# Antibody mutations against a response regulatory domain

The target is a response regulatory domain-containing protein from Planctomycetia, possibly just one domain of it.

Target sequence: MIAYLSHDQVNRTLVRRMARRLGLDLVVLSLKEADQAVAADLLVLDLDSLPSDTRSKLFLRVGNGELRSGVAVHSYHLTSSEARTLQVAGVRVTRRLTAAVFVVRKLAVA

Starting antibody Fv: VH: EVQLVESGGGLVQPGGSLRLSCAASGFTISNSMIHWVRQAPGKGLEWVASINPGNGNTYYADSVKGRFTISADTSKNTAYLQMNSLRAEDTAVYYCARRKTYNRPALDYWGQGTLVTVSS VL: DIQMTQSPSSLSASVGDRVTITCRASQSIHNVLAWYQQKPGKAPKLLIYSADKLQSGVPSRFSGSRSGTDFTLTISSLQPEDFATYYCQQAFSALYTFGQGTKVEIK

Co-folded model of the target and the binder:
């Protein structure tokens, strides 16, 4: 399963449209489905959309390499230290949601 | 041509062990998930276990957790199901099946099945 | 665990009939549902993936649809070779589950 996790309704709508145009069978998840997101094969996280408790929990799991899935993150508000932590864990970090979706599409095609 | 061939089925006593093999050809198992699905005589399909050989993730049905172990040897393009502490209710035809891609979460190719009979 | 409730458990129909089989998920699974056909003594065969997408090589008389957590397999004009048991299966969770099956008998 390819998943996008976001609490932002506008971003969920945009990613659904983008996935449809790209022919990418991507499941758009809300916050209450975060457990299914963790089990995805490829995951895109809208990190800025998440409540601080959920954000901190997922940041630690992703940054520690506890998720075995391919992960891309989009955020405008990562610190340099946070971005470096994610990059060392092999996470693709972008600002724009469109860039994050293209990263995952490229991995899914490969 | 994509093929999956199960082997290793047979008659075994309760409490015994058996190892099933799923030999794949026409694709590389490291690019897929491999699933085991069983069917007791006259009954429906029951999902048993899965492995992603590319990242090592494994999952088990509650009915077999702790007794069965799924594994893969990518150098032999083969997946395995180690079945321990076998019970009469484990009697079934065991199929291996694959999921090729992340964007098609469905079992598109199945083997012919191998029969496991657990009987005193 | 996500439970898949399939109905009916069996049905009888004539060649040319429209046949509908339903499957209900115990929670949202989005469109992550597949349909399989199994003939006696054979392995299952994938018909439909992602709720409504037809697998390559499957006749166009087979179709799938979704309304919320309710999923439907339709055979628009039943053929003699469609005598089989049909299963739905969710793949949204890592713990896959099947419906109990629907046996279709041709009169």
């Amino acid at each position: 399963m390819i998943a996008y996790l976001s609490h932002d309704q506008v971003n969920r709508t945009l990613v659904r449209r983008m996935a449809r145009r790209l022919g990418l069978d991507l499941v758009v998840l809300s916050l209450k489905e975060a457990d299914q997101a963790v089990a995805a094969d490829l995951l895109v996280l809208d990190l800025d959309s998440l409540p601080s408790d959920t954000r901190s929990k997922l940041f630690l799991r992703v940054g520690n390499g506890e998720l075995r899935s391919g992960v891309a993150v989009h955020s405008y508000h990562l610190t340099s230290s946070e971005a470096r932590t994610l990059q060392v864990a092999g996470v693709r970090v972008t600002r724009r949601l469109t860039a994050a979706v293209f990263v995952v599409r490229k991995l899914a095609v490969a | 041509e994509v093929q999956l061939v199960e082997s290793g089925g047979g008659l075994v006593q309760p409490g015994g062990s058996l190892r099933l093999s799923c030999a794949a050809s026409g694709f590389t198992i490291s690019n897929s998930m491999i699933h085991w699905v069983r069917q007791a005589p006259g009954k429906g399909l029951e999902w048993v276990a899965s492995i992603n050989p590319g990242n090592g993730n494994t999952y088990y049905a509650d009915s077999v957790k702790g007794r069965f172990t799924i594994s893969a040897d990518t150098s032999k393009n083969t997946a395995y199901l180690q079945m321990n502490s076998l019970r009469a209710e484990d009697t079934a035809v065991y199929y291996c099946a694959r999921r090729k891609t992340y964007n098609r979460p469905a079992l598109d190719y199945w083997g012919q099945g191998t029969l496991v009979t657990v009987s005193s | 665990d996500i439970q898949m409730t399939q109905s009916p458990s069996s049905l009888s129909a004539s060649v040319g009939d429209r046949v509908t089989i339903t499957c209900r998920a115990s929670q949202s699974i989005h469109n992550v549902l597949a349909w399989y056909q199994q003939k006696p003594g054979k392995a299952p065969k994938l018909l439909i993936y992602s709720a409504d997408k037809l697998q390559s090589g499957v006749p166009s008389r087979f179709s799938g649809s979704r309304s919320g957590t309710d999923f439907t397999l339709t055979i628009s004009s039943l053929q003699p070779e469609d005598f089989a048991t049909y299963y739905c299966q969710q793949a949204f969770s890592a713990l896959y589950t099947f419906g109990q099956g629907t046996k279709v008998e041709i009169k």

The site spans strands, helices and loops, mixing hydrophobic target residues (M1, I2, V27, L29, L42) with charged ones (D25, E33, D41, R68). HC and LC denote the antibody's heavy and light chains, each numbered sequentially.

Every structure here, and every gain or loss in binding, is computed rather than measured. Each design is compared with the template, the best design so far, and its mutations are dropped unless it ranks higher. Because mutations come in groups, explanations are inferences.

## HC N57S/R99S/P105N

Q: How do these mutations change predicted binding?

A: They erode it sharply. In the template, HC N57 rests against target R68, HC R99 forms a salt bridge with target D41, and HC P105 grazes target D25. The variant cannot be placed reliably, perhaps because serine cannot replace that charge pair.

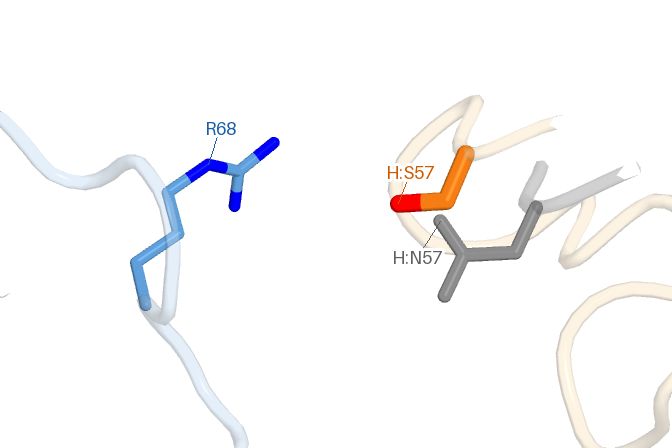
HC N57S near target R68, with the old side chain gray, the new one orange and target residues blue. These views use one predicted model apiece and draw its polar contacts as dashes; the discussion ignores those that don't recur across predictions.

## HC Y59S, LC N31L/S50A

Q: Is predicted binding up, down or flat?

A: Far down. HC Y59 and LC N31 make only glancing contacts, but LC S50 hydrogen-bonds to target D25, which alanine's side chain cannot do. No dependable binding geometry emerges.

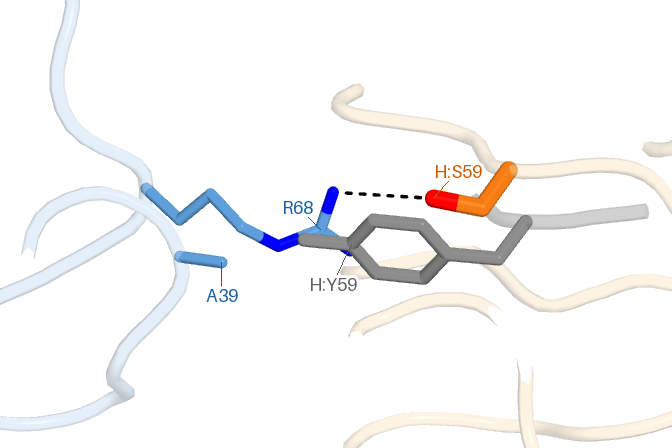
HC Y59S with target A39 and R68.

## HC Y59S, LC H30K/S50L

Q: Would this design be expected to bind less well than the template?

A: Yes, much less well. LC H30, in CDR-L1, lies against target V27 and L29 and hydrogen-bonds to target E33. Lysine lacks its flat ring, and leucine removes the LC S50 hydroxyl. The variant's placement is uncertain.

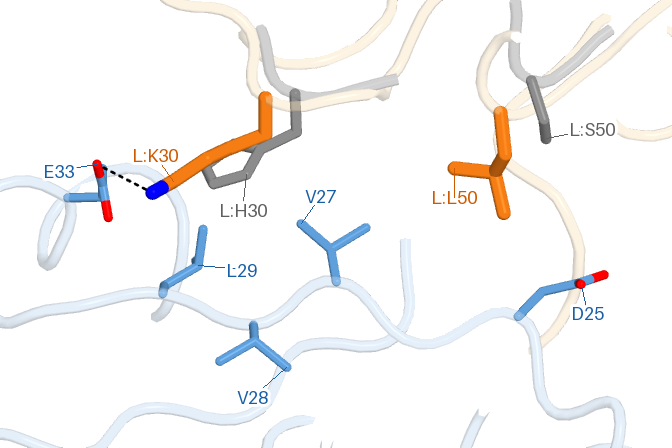
LC H30K/S50L with target D25, V27, L29 and E33.

## HC N55S/Y102S, LC F92T

Q: Which is predicted to bind more tightly, this design or the template?

A: The template, by far. HC Y102, in CDR-H3, covers target I2, D41 and L42, while LC F92, in CDR-L3, covers target M1, L29 and Q36. Shrinking both rings probably sacrifices buried surface, though the variant gives no trustworthy pose to check.

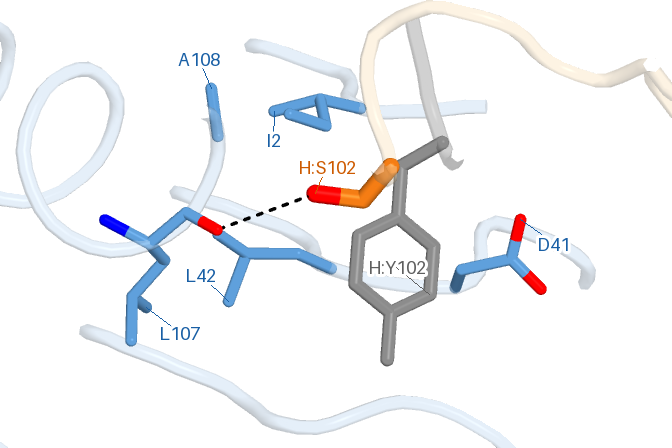
HC Y102S with target I2, D41 and L42.

## HC N55I/Y102S, LC F92I

Q: What do these mutations do to predicted binding?

A: They weaken it greatly. Isoleucine keeps LC 92 hydrophobic and replaces HC N55, which only brushes target R68. With both aromatic rings gone, that added hydrophobicity does not restore a credible pose.

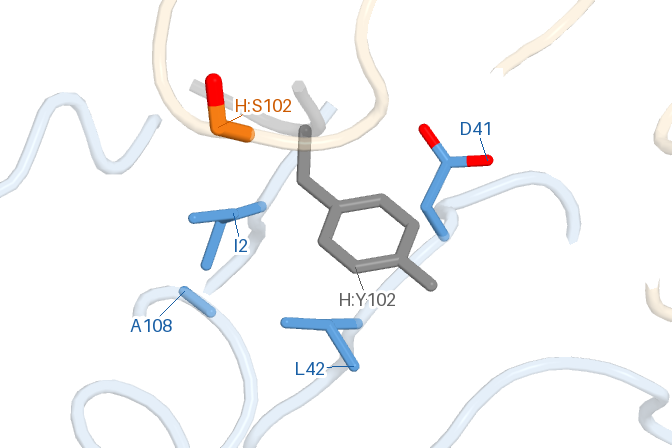
HC Y102S laid onto the template's pose, with target I2, D41 and L42.

## HC N52V/Y102L, LC S50N

Q: Does computed binding rise, fall or hold?

A: It falls steeply. HC N52 has no steady contact to lose. Leucine may fit the HC Y102 site poorly, or asparagine may miss the LC S50 bond to target D25, but the complex is too uncertain to tell.

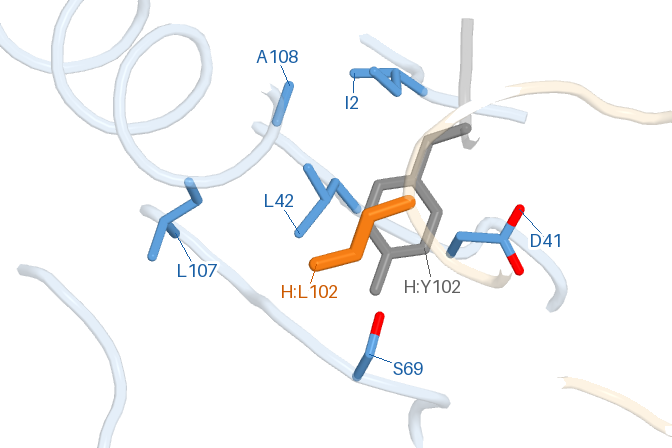
HC Y102L with target I2, D41 and L42.

## HC G56Y/N103I, LC H30W

Q: Is this design predicted to bind more weakly than the template?

A: Yes, far more weakly. HC G56 makes no lasting contact, and HC N103 skims target I2 and D25. All three replacements add bulk, and tryptophan may disturb the LC H30 bond to target E33. No convincing pose results.

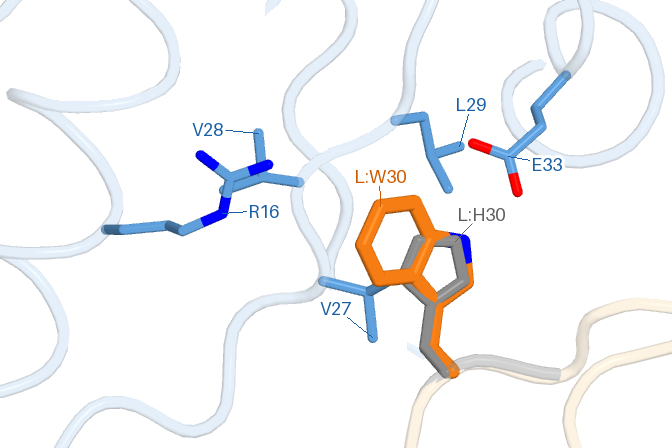
LC H30W laid onto the template's pose, with target V27, L29 and E33.

## HC Y102M, LC N31R/F92L

Q: Do the predictions favor this design or the template?

A: The template. Methionine and leucine keep hydrophobic character but give up both rings. Arginine at LC 31 could in principle pair with nearby target D25, but no reliable pose supports that.

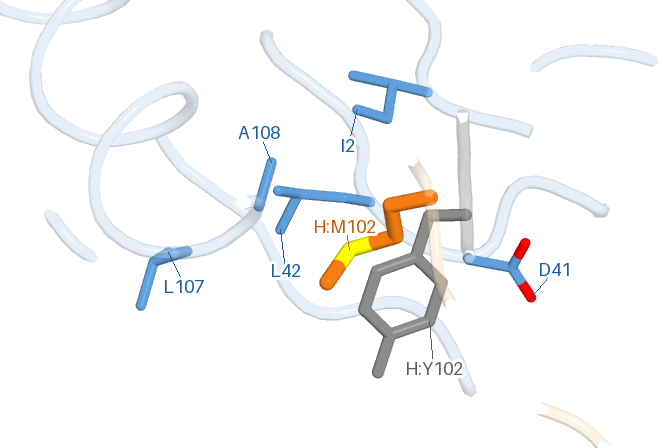
HC Y102M with target I2, D41 and L42.

## HC M33E/N52R/Y102K

Q: How does modelled binding respond?

A: It improves, and this design becomes the template. HC R52 forms a salt bridge with target D41, where asparagine had no steady contact. HC K102 gives up tyrosine's packing and its backbone bond to target M1, only brushing target D41, L107 and A110.

HC E33 puts a like charge beside target D41, and HC N57 leaves target R68. The added positive charge plausibly outweighs these costs, though no mutation is tested alone.

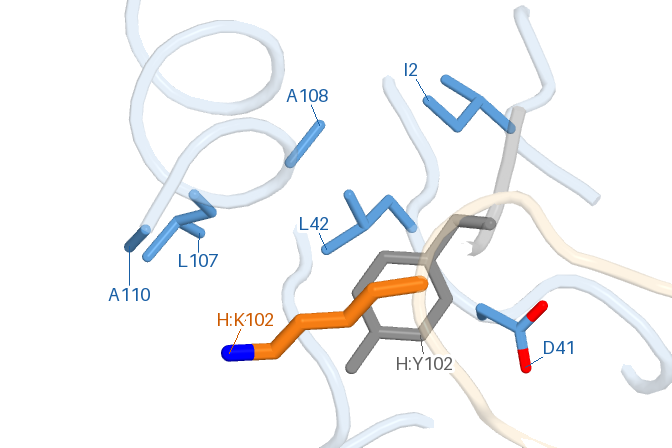
HC Y102K with target I2, D41, L42, L107 and A110.

## HC K102I, LC H30F/N31G

Q: Up, down or flat for predicted binding?

A: Down. HC I102 settles against target D41 and L42, and LC F30 spreads over target V27, L29, E33 and Q36. However, the hydrogen bonds from LC H30 to target E33 and LC N31 to target D25 disappear, and the pose shifts. Extra packing apparently does not compensate.

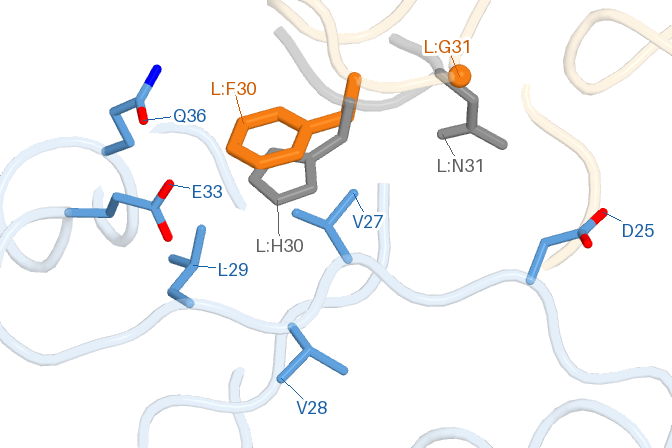
LC H30F/N31G with target D25, V27, L29, E33 and Q36.

## HC P105V, LC F92Y/S93P

Q: Would this design bind less well than the template in the model?

A: Yes, less well. LC Y92 hydrogen-bonds to target E33, LC P93 meets target Q36 and A39, and HC V105 presses closer to target M1. LC N31 loses its bond to target D25, but the contacts do not clearly explain the decline.

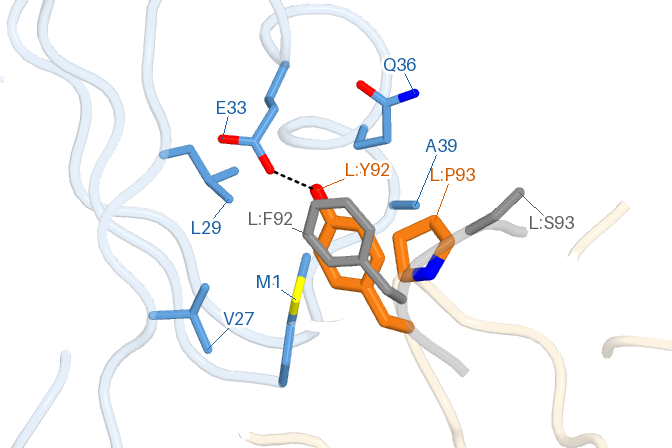
LC F92Y/S93P with target M1, L29, E33, Q36 and A39.

## HC R99K, LC S93I/A94W

Q: Which has the tighter predicted binding, design or template?

A: The template. HC K99 keeps the salt bridge to target D41, LC I93 grazes target Q36, and LC W94 leans on target A39. LC F92 loses touch with target E33. Lysine may pair less well than arginine, or the added bulk may interfere.

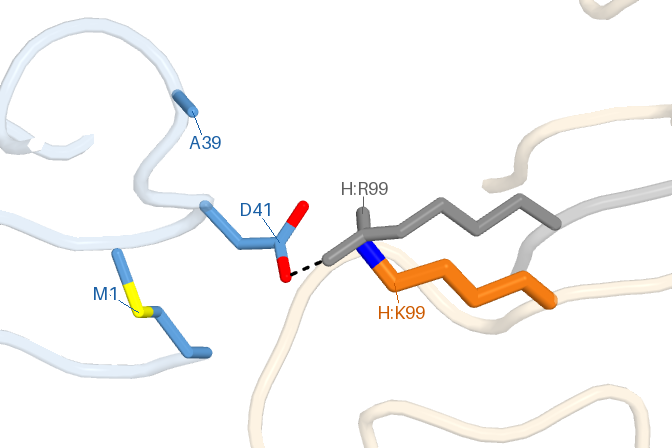
HC R99K with target M1, A39 and D41.

## HC R52Q/N57D, LC S50R

Q: What happens to predicted binding?

A: It drops heavily, and no pose is well supported. Glutamine cannot keep the HC R52 salt bridge to target D41. The other mutations replace hydrogen-bonding residues: HC N57, which reaches the backbone of target E66, and LC S50, which reaches target D25.

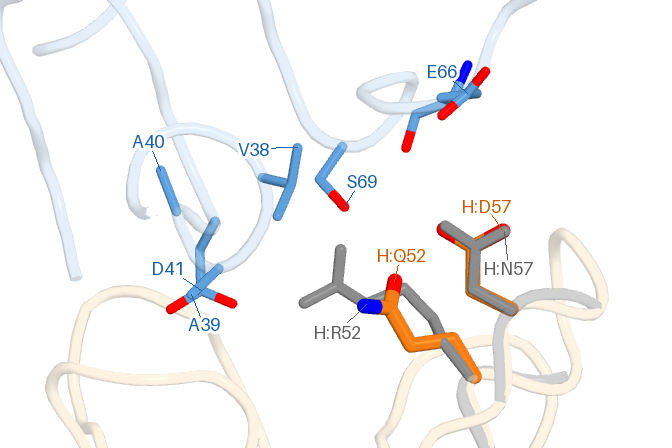
HC R52Q/N57D laid onto the template's pose, with target D41 and E66.

## HC N57D/K102R, LC F92L

Q: Is expected binding higher, lower or unchanged?

A: Much lower. Arginine preserves the charge at HC 102, but aspartate puts a negative charge near target E66, and leucine removes the LC F92 ring from target M1 and L29. Without a reliable pose, the cause stays open.

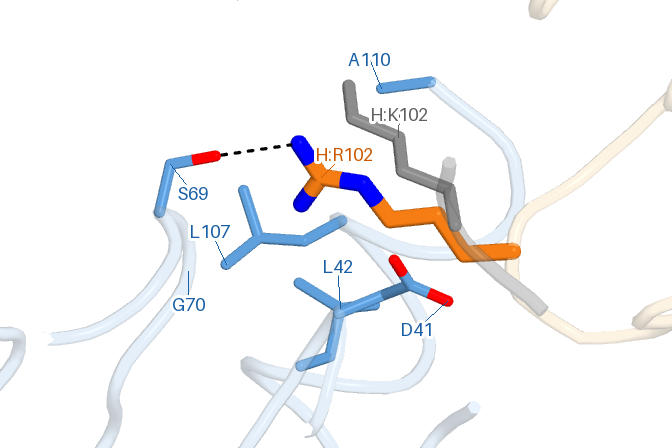
HC K102R with target D41, L42, L107 and A110.

## HC S32Y/N103M, LC V32L

Q: Would predicted binding be weaker than the template's?

A: No, it would be stronger, and this design becomes the template. HC M103 trades asparagine's packing against target I2 for a backbone hydrogen bond with target M1. LC L32 keeps valine's contact with target M1, while HC Y32 makes no steady contact.

HC K102 now nestles against target L42 and A108, and HC N55 against target R68, although LC N31 loses its bond to target D25. Better seating of CDR-H3 may explain the gain.

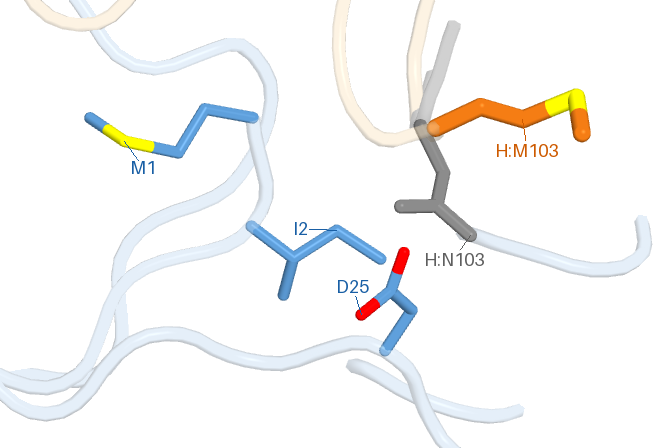
HC N103M with target M1, I2 and D25.

## HC N57E/T101R, LC H30K

Q: Is this design or the template modelled as the tighter binder?

A: The template, by a wide margin. HC R101 adds a salt bridge to target D41, LC K30 forms one with target E33, and HC E57 rests against target R68. Yet LC 30 stops packing against target V27 and L29, and LC F92 leaves target M1. The new charge pairs seem not to repay that lost hydrophobic contact.

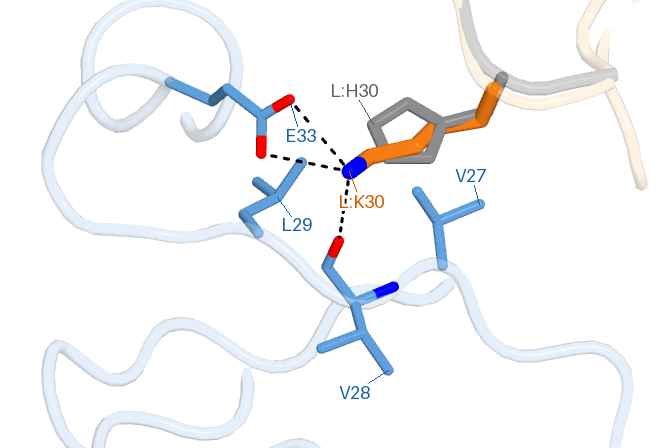
LC H30K with target V27, V28, L29 and E33.

## HC P105W, LC F92E/A94G

Q: How do these mutations affect computed binding?

A: They reduce it severely, leaving no credible pose. Glutamate replaces the LC F92 ring beside hydrophobic target M1 and L29 and acidic target E33, a likely mismatch. Tryptophan may crowd target M1, and glycine removes a light touch on target A39.

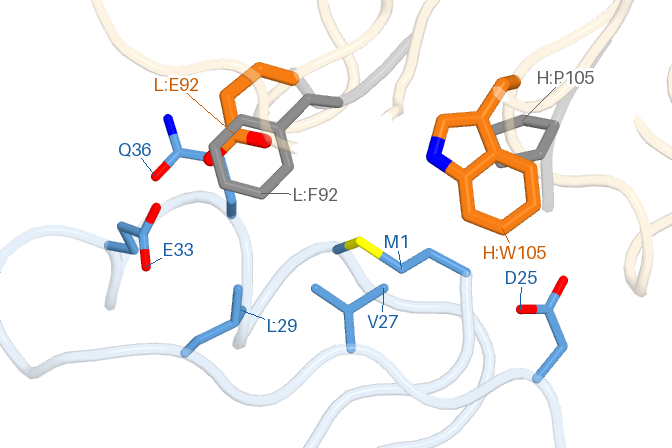
LC F92E and HC P105W laid onto the template's pose, with target M1, L29 and E33.

## The resulting antibody

The best design carries HC S32Y/M33E/N52R/Y102K/N103M and LC V32L. Its predicted binding is far better than the start's, with moderate confidence in the interface.

Final sequence: VH: EVQLVESGGGLVQPGGSLRLSCAASGFTISNYEIHWVRQAPGKGLEWVASIRPGNGNTYYADSVKGRFTISADTSKNTAYLQMNSLRAEDTAVYYCARRKTKMRPALDYWGQGTLVTVSS VL: DIQMTQSPSSLSASVGDRVTITCRASQSIHNLLAWYQQKPGKAPKLLIYSADKLQSGVPSRFSGSRSGTDFTLTISSLQPEDFATYYCQQAFSALYTFGQGTKVEIK

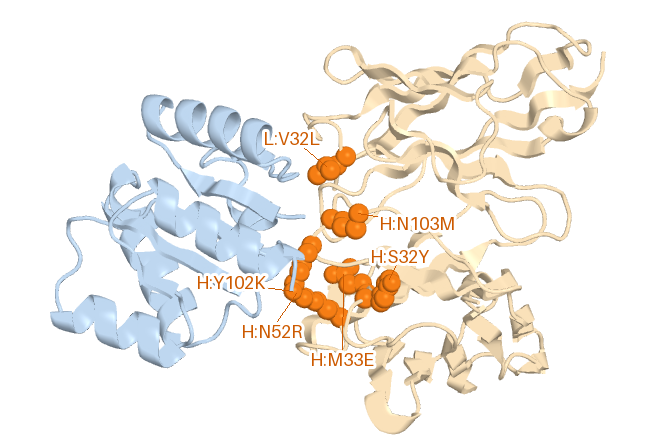
The final complex, with the target pale blue, the antibody pale orange and side chains that differ from the start as orange spheres.

## What this target wants

The predictions favor positive partners for the target's aspartates: HC R99 for D41 and HC R104 for D25. HC R52 accompanies a gain, though its salt bridge is not evident in the final model. CDR-H3 also binds through backbone hydrogen bonds, with HC M103 meeting target M1 and HC K102 meeting target D41 and L107. That lysine also lies against target L42 and A108.

Over target M1, V27 and L29, the models prefer rings and hydrophobic packing: LC F92, LC L32 and LC H30, which also hydrogen-bonds to target E33. A small polar residue at LC 50 appears worth keeping.

The predictions discourage replacing LC H30, LC F92 or LC S50, putting an acid at HC 57, and trading packing for extra salt bridges. Each of these warnings rests on grouped mutations.